Designing a minibinder against cysteine dioxygenase

The target was cysteine dioxygenase from Actinomycetes.

Target sequence: MTATFPTSSRLTSTAPALRQRRPGPQTARAALAQYLARRDPLQDVDLTFPERTWVRVEQGVDADIWLITWPVGSSTGWHDHGSASGAFVVLEGALTEYVWTGVATATTLASPGVQEFDGSHIHDVVNHGTRTAVSLHAYAPSLAAMTRYELVRGRLQVTSVEQRGETW

Starting binder sequence: MSDEELRRYEAALPPELRPTFRRLLAKHGDAFRAHLRKKQERAQREAGDDPRALAEAARRYRAFLRPSPF

Structure prediction before any mutation:
């Protein structure tokens, strides 16, 4: 059975003109879909470079979009996205996503499936495949912060807290 | 990329990125040279004839020299 995209919910203001709609996972997913309708990011990736690479290919009002290459065996390590929601799609190869909810649960992702998440998502994404993978990621709102973790004796321990700026 | 092109590329980097540039060049050699050429070509394609757009695109495409956000 192929997995279907989960229905995401949005917080909406009931008062007219008092608040803008807040970005959420569906915002990130829509940004990916709109980008892919206009662009073919695979035209310019370098599948042969042996380090993980990244580039922010779009910075919009509602979301940022990042293109990432993953040599075999490369990973993010455990991290979150601050309060940002996100989505990603695997464009080439496959990636395994480990999600932490007190235990680690693994899912292998390949095109055309999209993984959405809200601001509480903690994961570690790894290329366990046999060739370089490519993925496109959206963060809504723009990625501003990230906490990194190490799994020690069944618990995630913070190893760094990072802010957008000179670091990335 | 030629040795002269690499020297120009390195000289244009913010100083804090130069150690990483040198490390990747030493580690990967021709693969790194090819990677830089592809990034420069992508930046040029995006920018067309606009020099400010070229500078912005080039900064984005060399950002991998910084620690990854992930």
């Amino acid at each position: 059975m192929t997995a279907t995209f989960p229905t995401s919910s949005r917080l909406t203001s009931t008062a007219p003109a008092l608040r803008q709609r807040r970005p959420g996972p569906q915002t990130a997913r829509a940004a990916l879909a709109q980008y892919l309708a206009r662009r073919d990011p695979l035209q310019d990736v370098d599948l042969t470079f042996p380090e993980r690479t990244w580039v922010r290919v779009e910075q919009g009002v509602d979301a940022d979009i990042w293109l990432i290459t993953w040599p075999v065996g490369s990973s993010t390590g455990w991290h979150d996205h601050g309060s940002a929601s996100g989505a990603f799609v695997v464009l080439e190869g496959a990636l395994t996503e480990y999600v932490w909810t007190g235990v680690a649960t693994a899912t292998t992702l390949a095109s055309p499936g999209v993984q959405e998440f809200d601001g509480s998502h903690i994961h570690d994404v790894v290329n366990h495949g046999t060739r370089t993978a490519v993925s496109l990621h959206a963060y809504a709102p723009s990625l501003a912060a990230m906490t990194r973790y190490e799994l020690v004796r069944g618990r995630l321990q913070v190893t760094s807290v990072e802010q957008r700026g000179e670091t990335w | 990329m030629s040795d002269e092109e690499l020297r120009r590329y390195e000289a244009a980097l913010p100083p804090e990125l130069r150690p990483t540039f040198r490390r990747l060049l030493a580690k990967h050699g021709d693969a790194f040279r090819a990677h830089l050429r592809k990034k420069q070509e992508r930046a040029q394609r995006e920018a067309g004839d606009d020099p400010r757009a070229l500078a912005e695109a080039a900064r984005r495409y060399r950002a991998f020299l910084r620690p990854s956000p992930f």

Every structure and binding outcome described here was predicted by computation, and none was measured.

The first variant carried the swap K39R in helix 3 of the binder, where K39 had no lasting contact with the target. The predicted effect on binding was favorable. R39 formed a hydrogen bond to the backbone of target W54, probably helped by arginine's longer reach, while binder F70 lost its packing against target T76. This variant became the working design.

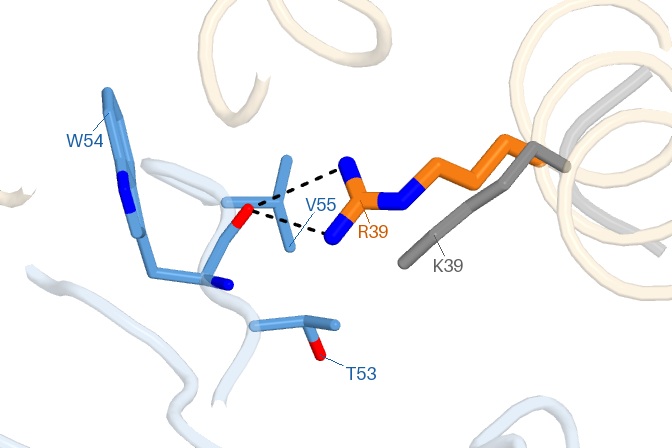
K39R near target T53, W54 and V55, with the old side chain in gray, the new one in orange and target residues in blue. Dashes in these pictures mark polar contacts in a single prediction; the description keeps to bonds found in a majority of the models.

P67A changed a proline in the binder's C-terminal loop that grazed target W54 and W168. Introducing it sharply decreased the predicted affinity. A67 brushed the same residues and target T167, and binder R23 gained a salt bridge to target E51, but binder S68 lost its hydrogen bond to target R52. Proline restricts the backbone, so it may have been holding the loop in shape. P67 was retained.

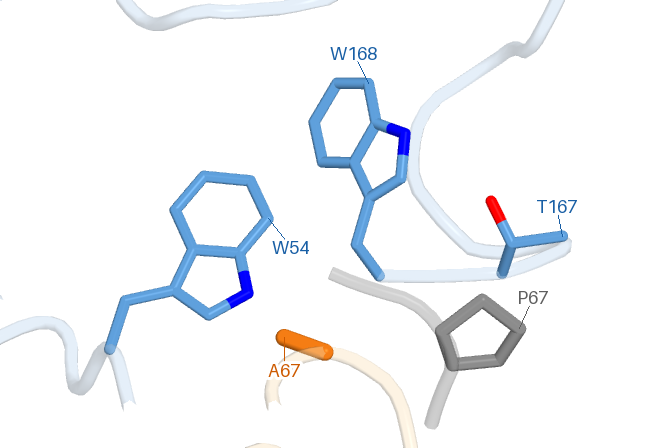
P67A beside target W54, T167 and W168.

F64V, in helix 4, replaced a ring that rested against target T53. In the model, the swap appeared to leave the binder much worse at binding, and it was dropped. V64 still lay against T53, so the contacts did not explain the loss. Valine's smaller volume and weaker preference for helices were possible causes.

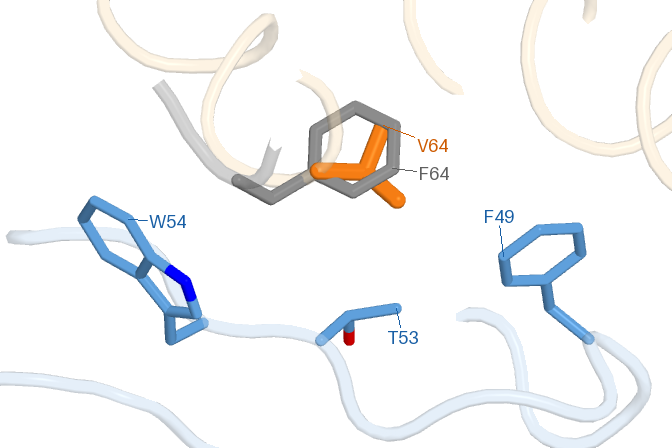
F64V beside target F49, T53 and W54.

P67D put an acid in place of the loop proline that lightly touched target W54 and W168. Its computed effect on binding was strongly unfavorable. D67 grazed only W54. Binder R66 and S68 gained packing against target T167 and W54, respectively, while binder Y61 lost it with target V55. As with alanine, a loosened loop was a plausible reason, and the proline stayed.

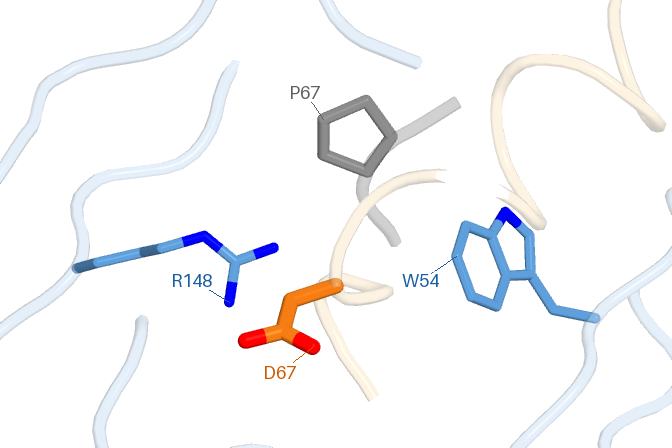
P67D beside target W54 and R148.

R23P altered a helix 2 residue that only skimmed target E51. Introducing it left the predicted affinity essentially unchanged. P23 made no persistent contact with the target, suggesting that the arginine's light touch had mattered little. The swap was not carried forward.

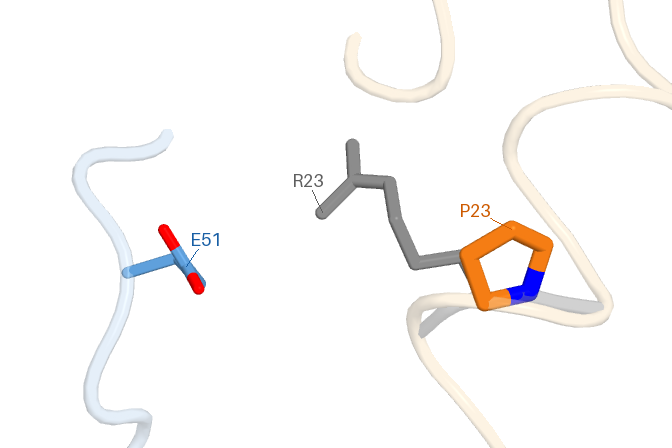
R23P with target E51.

F32W enlarged a helix 3 side chain that lay against target F49. The modelled binder appeared far worse at binding, so F32 was kept. W32 also packed against F49, and the contacts offered no explanation, although the bulkier ring may have fitted the available space poorly.

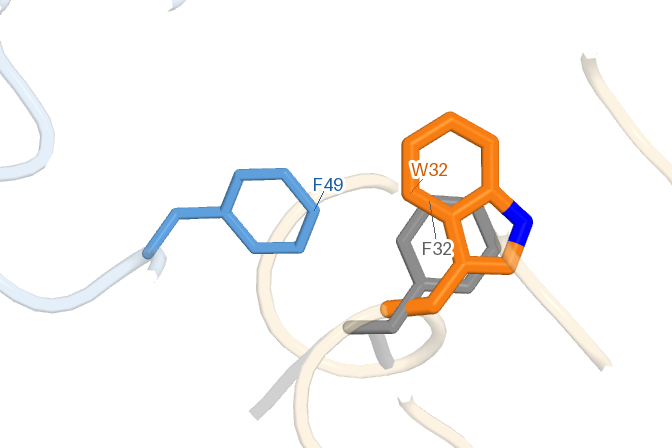
F32W beside target F49.

R42Q removed the charge from a helix 3 residue that leaned on target D44. The predicted effect on binding was about neutral. Q42 kept that packing and hydrogen bonded to the backbone of target V45, while binder R39 moved its hydrogen bond from the backbone of target W54 to that of D44. Binder R45 lost its salt bridge to D44, and binder H35 its packing against target T53. Gains and losses may have cancelled, and the working design stood.

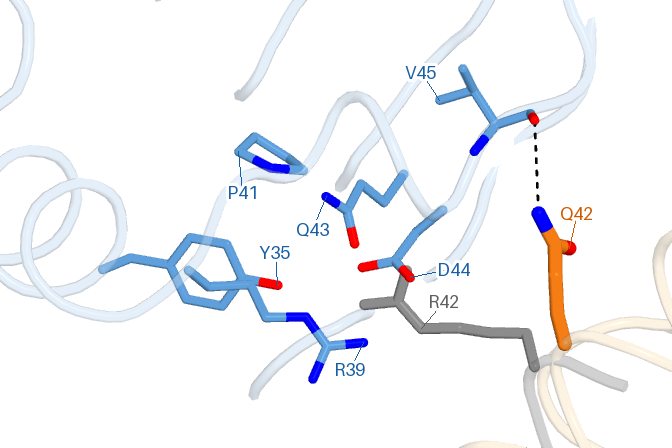
R42Q with target Y35, R39, P41, Q43, D44 and V45.

R23H exchanged the helix 2 arginine that brushed target E51. Introducing histidine made no appreciable difference to the computed affinity, and it was not adopted. Like proline, H23 found no steady partner on the target, again suggesting a peripheral position.

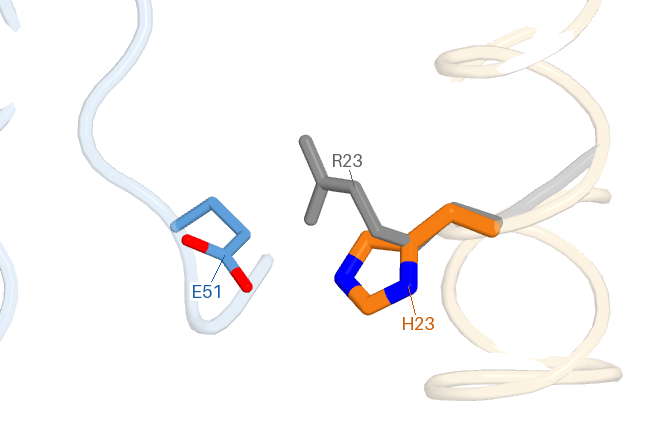
R23H with target E51.

F64L substituted leucine for the helix 4 ring that sat against target T53. In the model, this left the binder much poorer at binding. L64 no longer packed against T53 and only grazed target W54. Binder S68 gained packing against W54, but binder R39 lost its hydrogen bond there. Since leucine suits helices well, the two swaps at this position pointed toward a need for phenylalanine's size or flat shape. F64 remained.

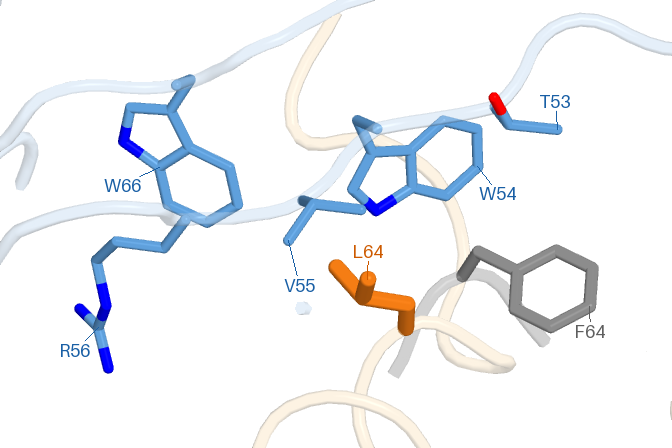
F64L with target T53, W54, V55, R56 and W66.

H28V changed a helix 2 histidine that nestled against target F49, P50 and E51 and hydrogen bonded to E51. The expected effect on binding was strongly unfavorable, and the swap was discarded. V28 kept the packing but could not form the hydrogen bond. Binder K27, F64 and S68 gained packing, whereas binder H35, R39 and Y61 lost their respective contacts with target T53, W54 and V55. Removing a polar anchor may have shifted the binder along that strand.

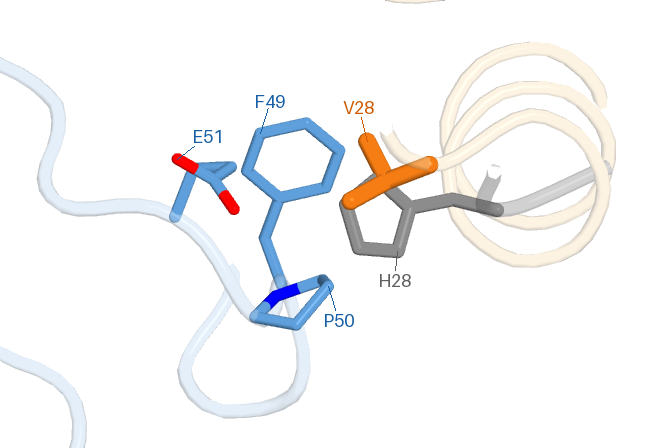
H28V beside target F49, P50 and E51.

S68P replaced a loop serine that made a hydrogen bond to target R52 and a backbone hydrogen bond with target R148. Introducing it increased the predicted affinity. P68 gave up those bonds and packed against target R52 and W54, while binder F70 gained contact with target H137. The proline ring probably stiffened the loop and offered a nonpolar surface to the tryptophan. S68P joined K39R in the working design.

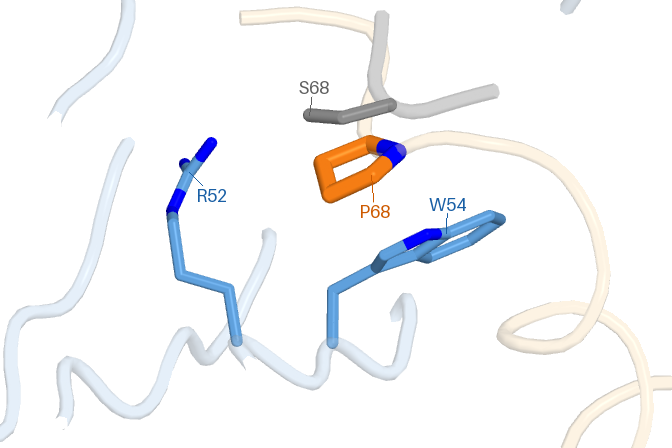
S68P beside target R52 and W54.

H35E altered a helix 3 histidine that hydrogen bonded to target D46 and packed against target D46, F49 and T53. The modelled binder appeared far worse at binding. E35 kept only the packing with F49 and placed its negative charge close to that of D46. Repulsion and lost contacts probably outweighed a new hydrogen bond from binder R60 to the backbone of target R56. H35 was retained.

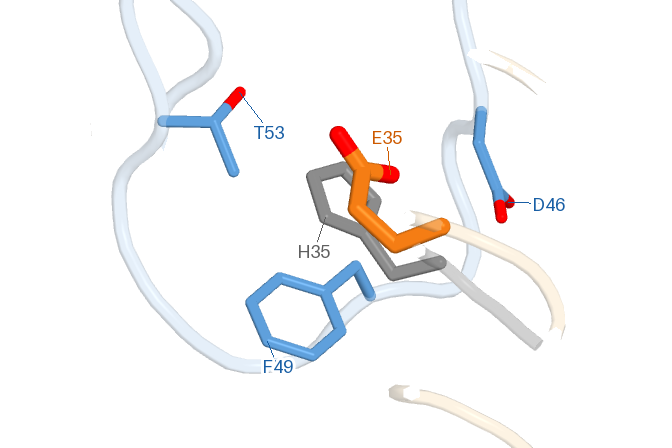
H35E beside target D46, F49 and T53.

R42F put an aromatic ring where the helix 3 arginine rested on target D44. The computed effect on binding was favorable. F42 packed against target V45 as well as D44, and binder R45 and R60 gained hydrogen bonds to the backbones of target Q43 and R56, respectively. Because glutamine had removed the charge without a net gain, the benefit probably came from broader nonpolar packing. R42F was added to the working design.

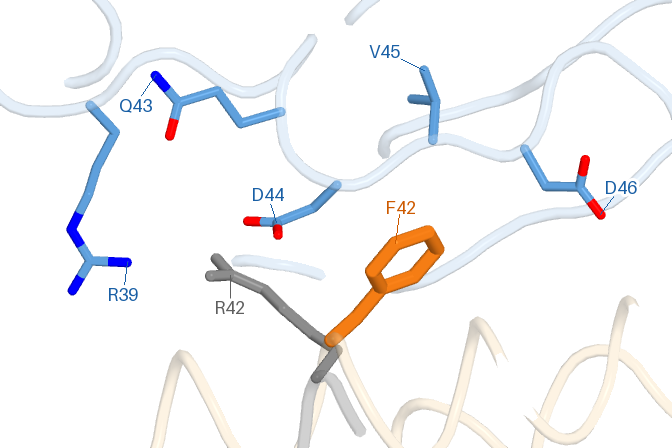
R42F with target R39, Q43, D44, V45 and D46.

H28Y placed a larger ring at the helix 2 site that touched target F49, P50 and E51 and hydrogen bonded to E51. Introducing it decreased the predicted affinity, and it was set aside. Y28 reproduced all of those contacts, but binder F64 lost its packing against target T53. Accommodating tyrosine may have disturbed the neighboring interface.

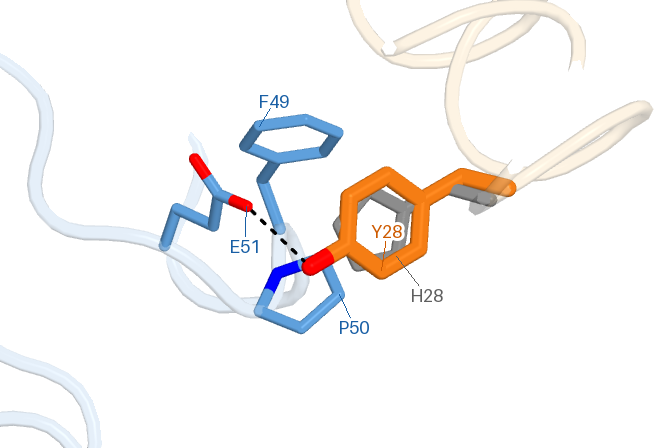
H28Y beside target F49, P50 and E51.

F70H changed the binder's C-terminal residue, which sat among target W66, I68, H79, H137, Y139, L143 and M146 and made a backbone hydrogen bond with target R52. In the model, the binder appeared no better or worse at binding. H70 packed against target T76, H79, M146 and R148, hydrogen bonded to R52 and R148, and made a backbone hydrogen bond with Y139. Binder R66 also settled against target W168. Polar bonds seemed to compensate for lost hydrophobic packing, and the working design kept F70.

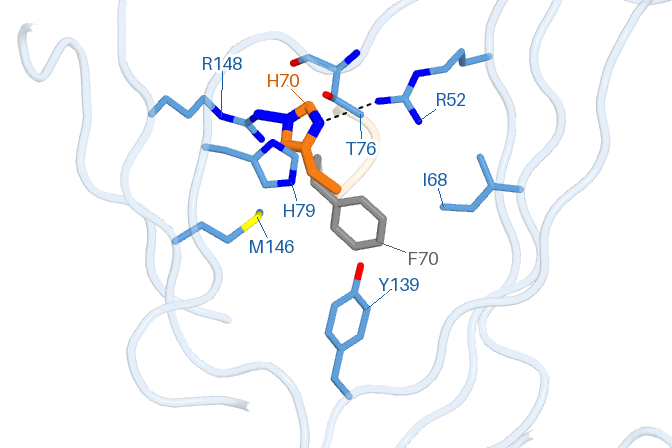
F70H among target R52, I68, T76, H79, Y139, M146 and R148.

L24F enlarged a helix 2 residue lying against target E51. The predicted effect on binding was negligible. F24 reached target F49 as well as E51, but the added contact evidently counted for little, and L24 stayed.

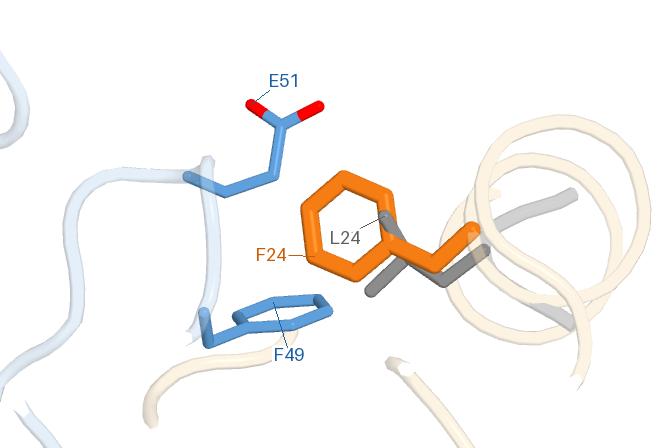
L24F beside target F49 and E51.

H35F put a nonpolar ring in place of the helix 3 histidine that touched target D46, F49 and T53 and hydrogen bonded to D46. Introducing it lowered the computed affinity. F35 preserved the packing but lost the hydrogen bond, and binder R45 came close to the like charge of target R39. Glutamate had also lost that bond, suggesting that D46 needed a donor opposite it. The swap was dropped.

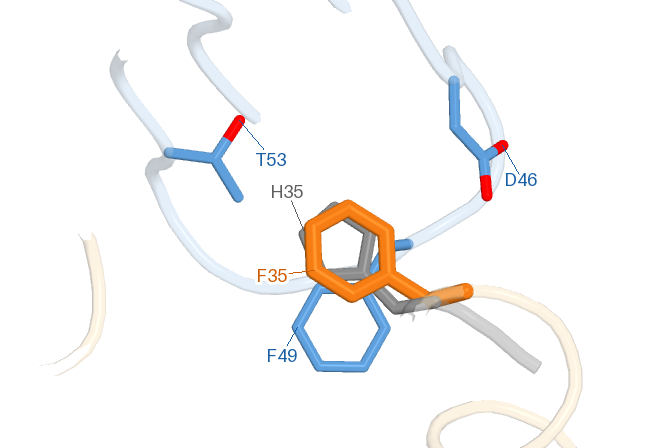
H35F beside target D46, F49 and T53.

H28K brought a flexible, positive side chain to helix 2, where histidine lay against target F49, P50 and E51 and hydrogen bonded to E51. The modelled binder appeared worse at binding, so H28 remained. K28 kept the packing and formed a salt bridge with E51. Binder R23 gained one too, while binder K27 lost its own. Together with valine and tyrosine, this suggested that the site preferred a compact ring able to hydrogen bond.

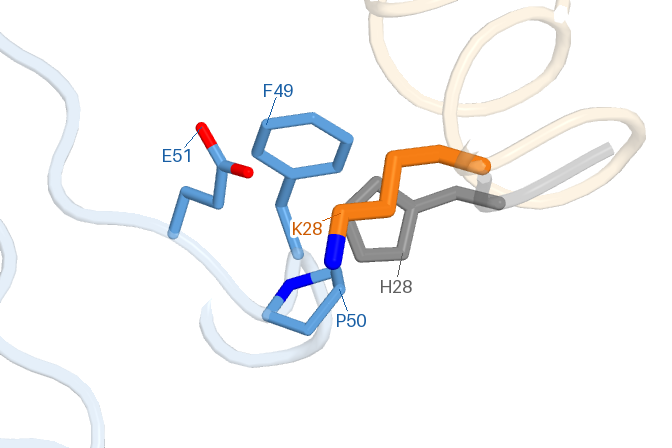
H28K beside target F49, P50 and E51.

A63V added bulk to a helix 4 alanine that sat against target W54. Its predicted effect on binding was unfavorable, and it was not kept. V63 still packed against W54, leaving no explanation in the contacts. Crowding or valine's weaker helix preference could have been responsible.

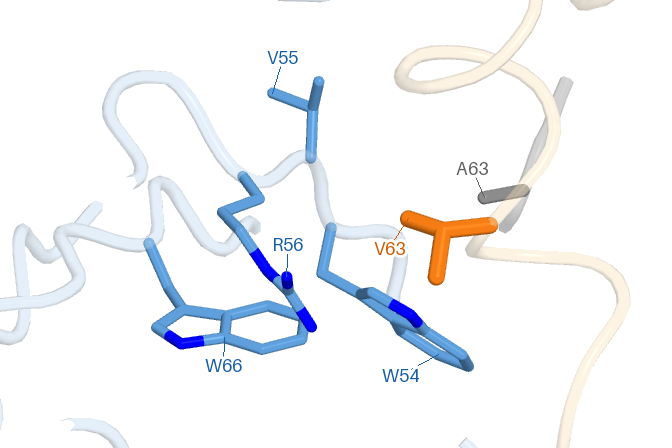
A63V with target W54, V55, R56 and W66.

The best design overall combined K39R, S68P and R42F. It was predicted to bind far better than the starting binder, and its interface was modelled with confidence.

Final binder sequence: MSDEELRRYEAALPPELRPTFRRLLAKHGDAFRAHLRKRQEFAQREAGDDPRALAEAARRYRAFLRPPPF

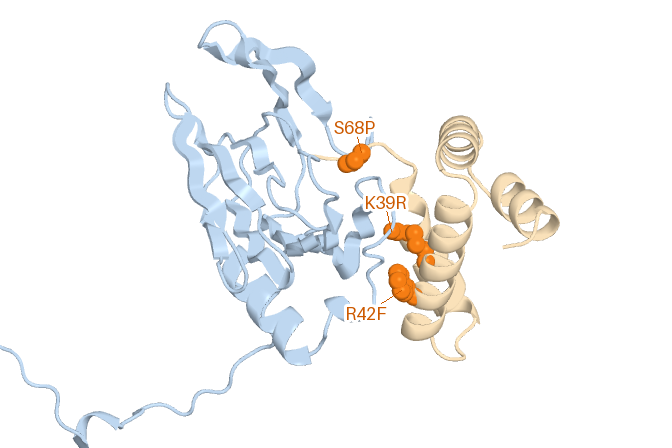
The whole final complex, with the target in pale blue, the binder in pale orange and the side chains that differ from the start as orange spheres.

The predictions favored a binder that met the target's acidic loop with hydrogen bond donors, positive charges and well-fitted rings. Histidine was preferred at binder positions 28 and 35, where it both packed and bonded to target E51 and D46, respectively. Binder K27, K38 and R45 supplied salt bridges, although none was varied. Phenylalanine suited position 32 against target F49 and position 42 against target D44 and V45.

Along the target strand containing T53 and W54, the predictions favored arginine at binder position 39 to reach the backbone, a small residue at 63 and phenylalanine at 64. In the binder's terminal loop they favored prolines at 67 and 68, next to the unvaried P69, followed by either phenylalanine or histidine in the pocket lined by target H79 and M146. Binder positions 23 and 24 tolerated the swaps tried. The changes to avoid, according to the models, were an acid facing target D46, loss of hydrogen bonding at binder position 28 or 35, extra bulk at 28, 32 or 63, a smaller aliphatic side chain at 64, and removal of the proline at 67.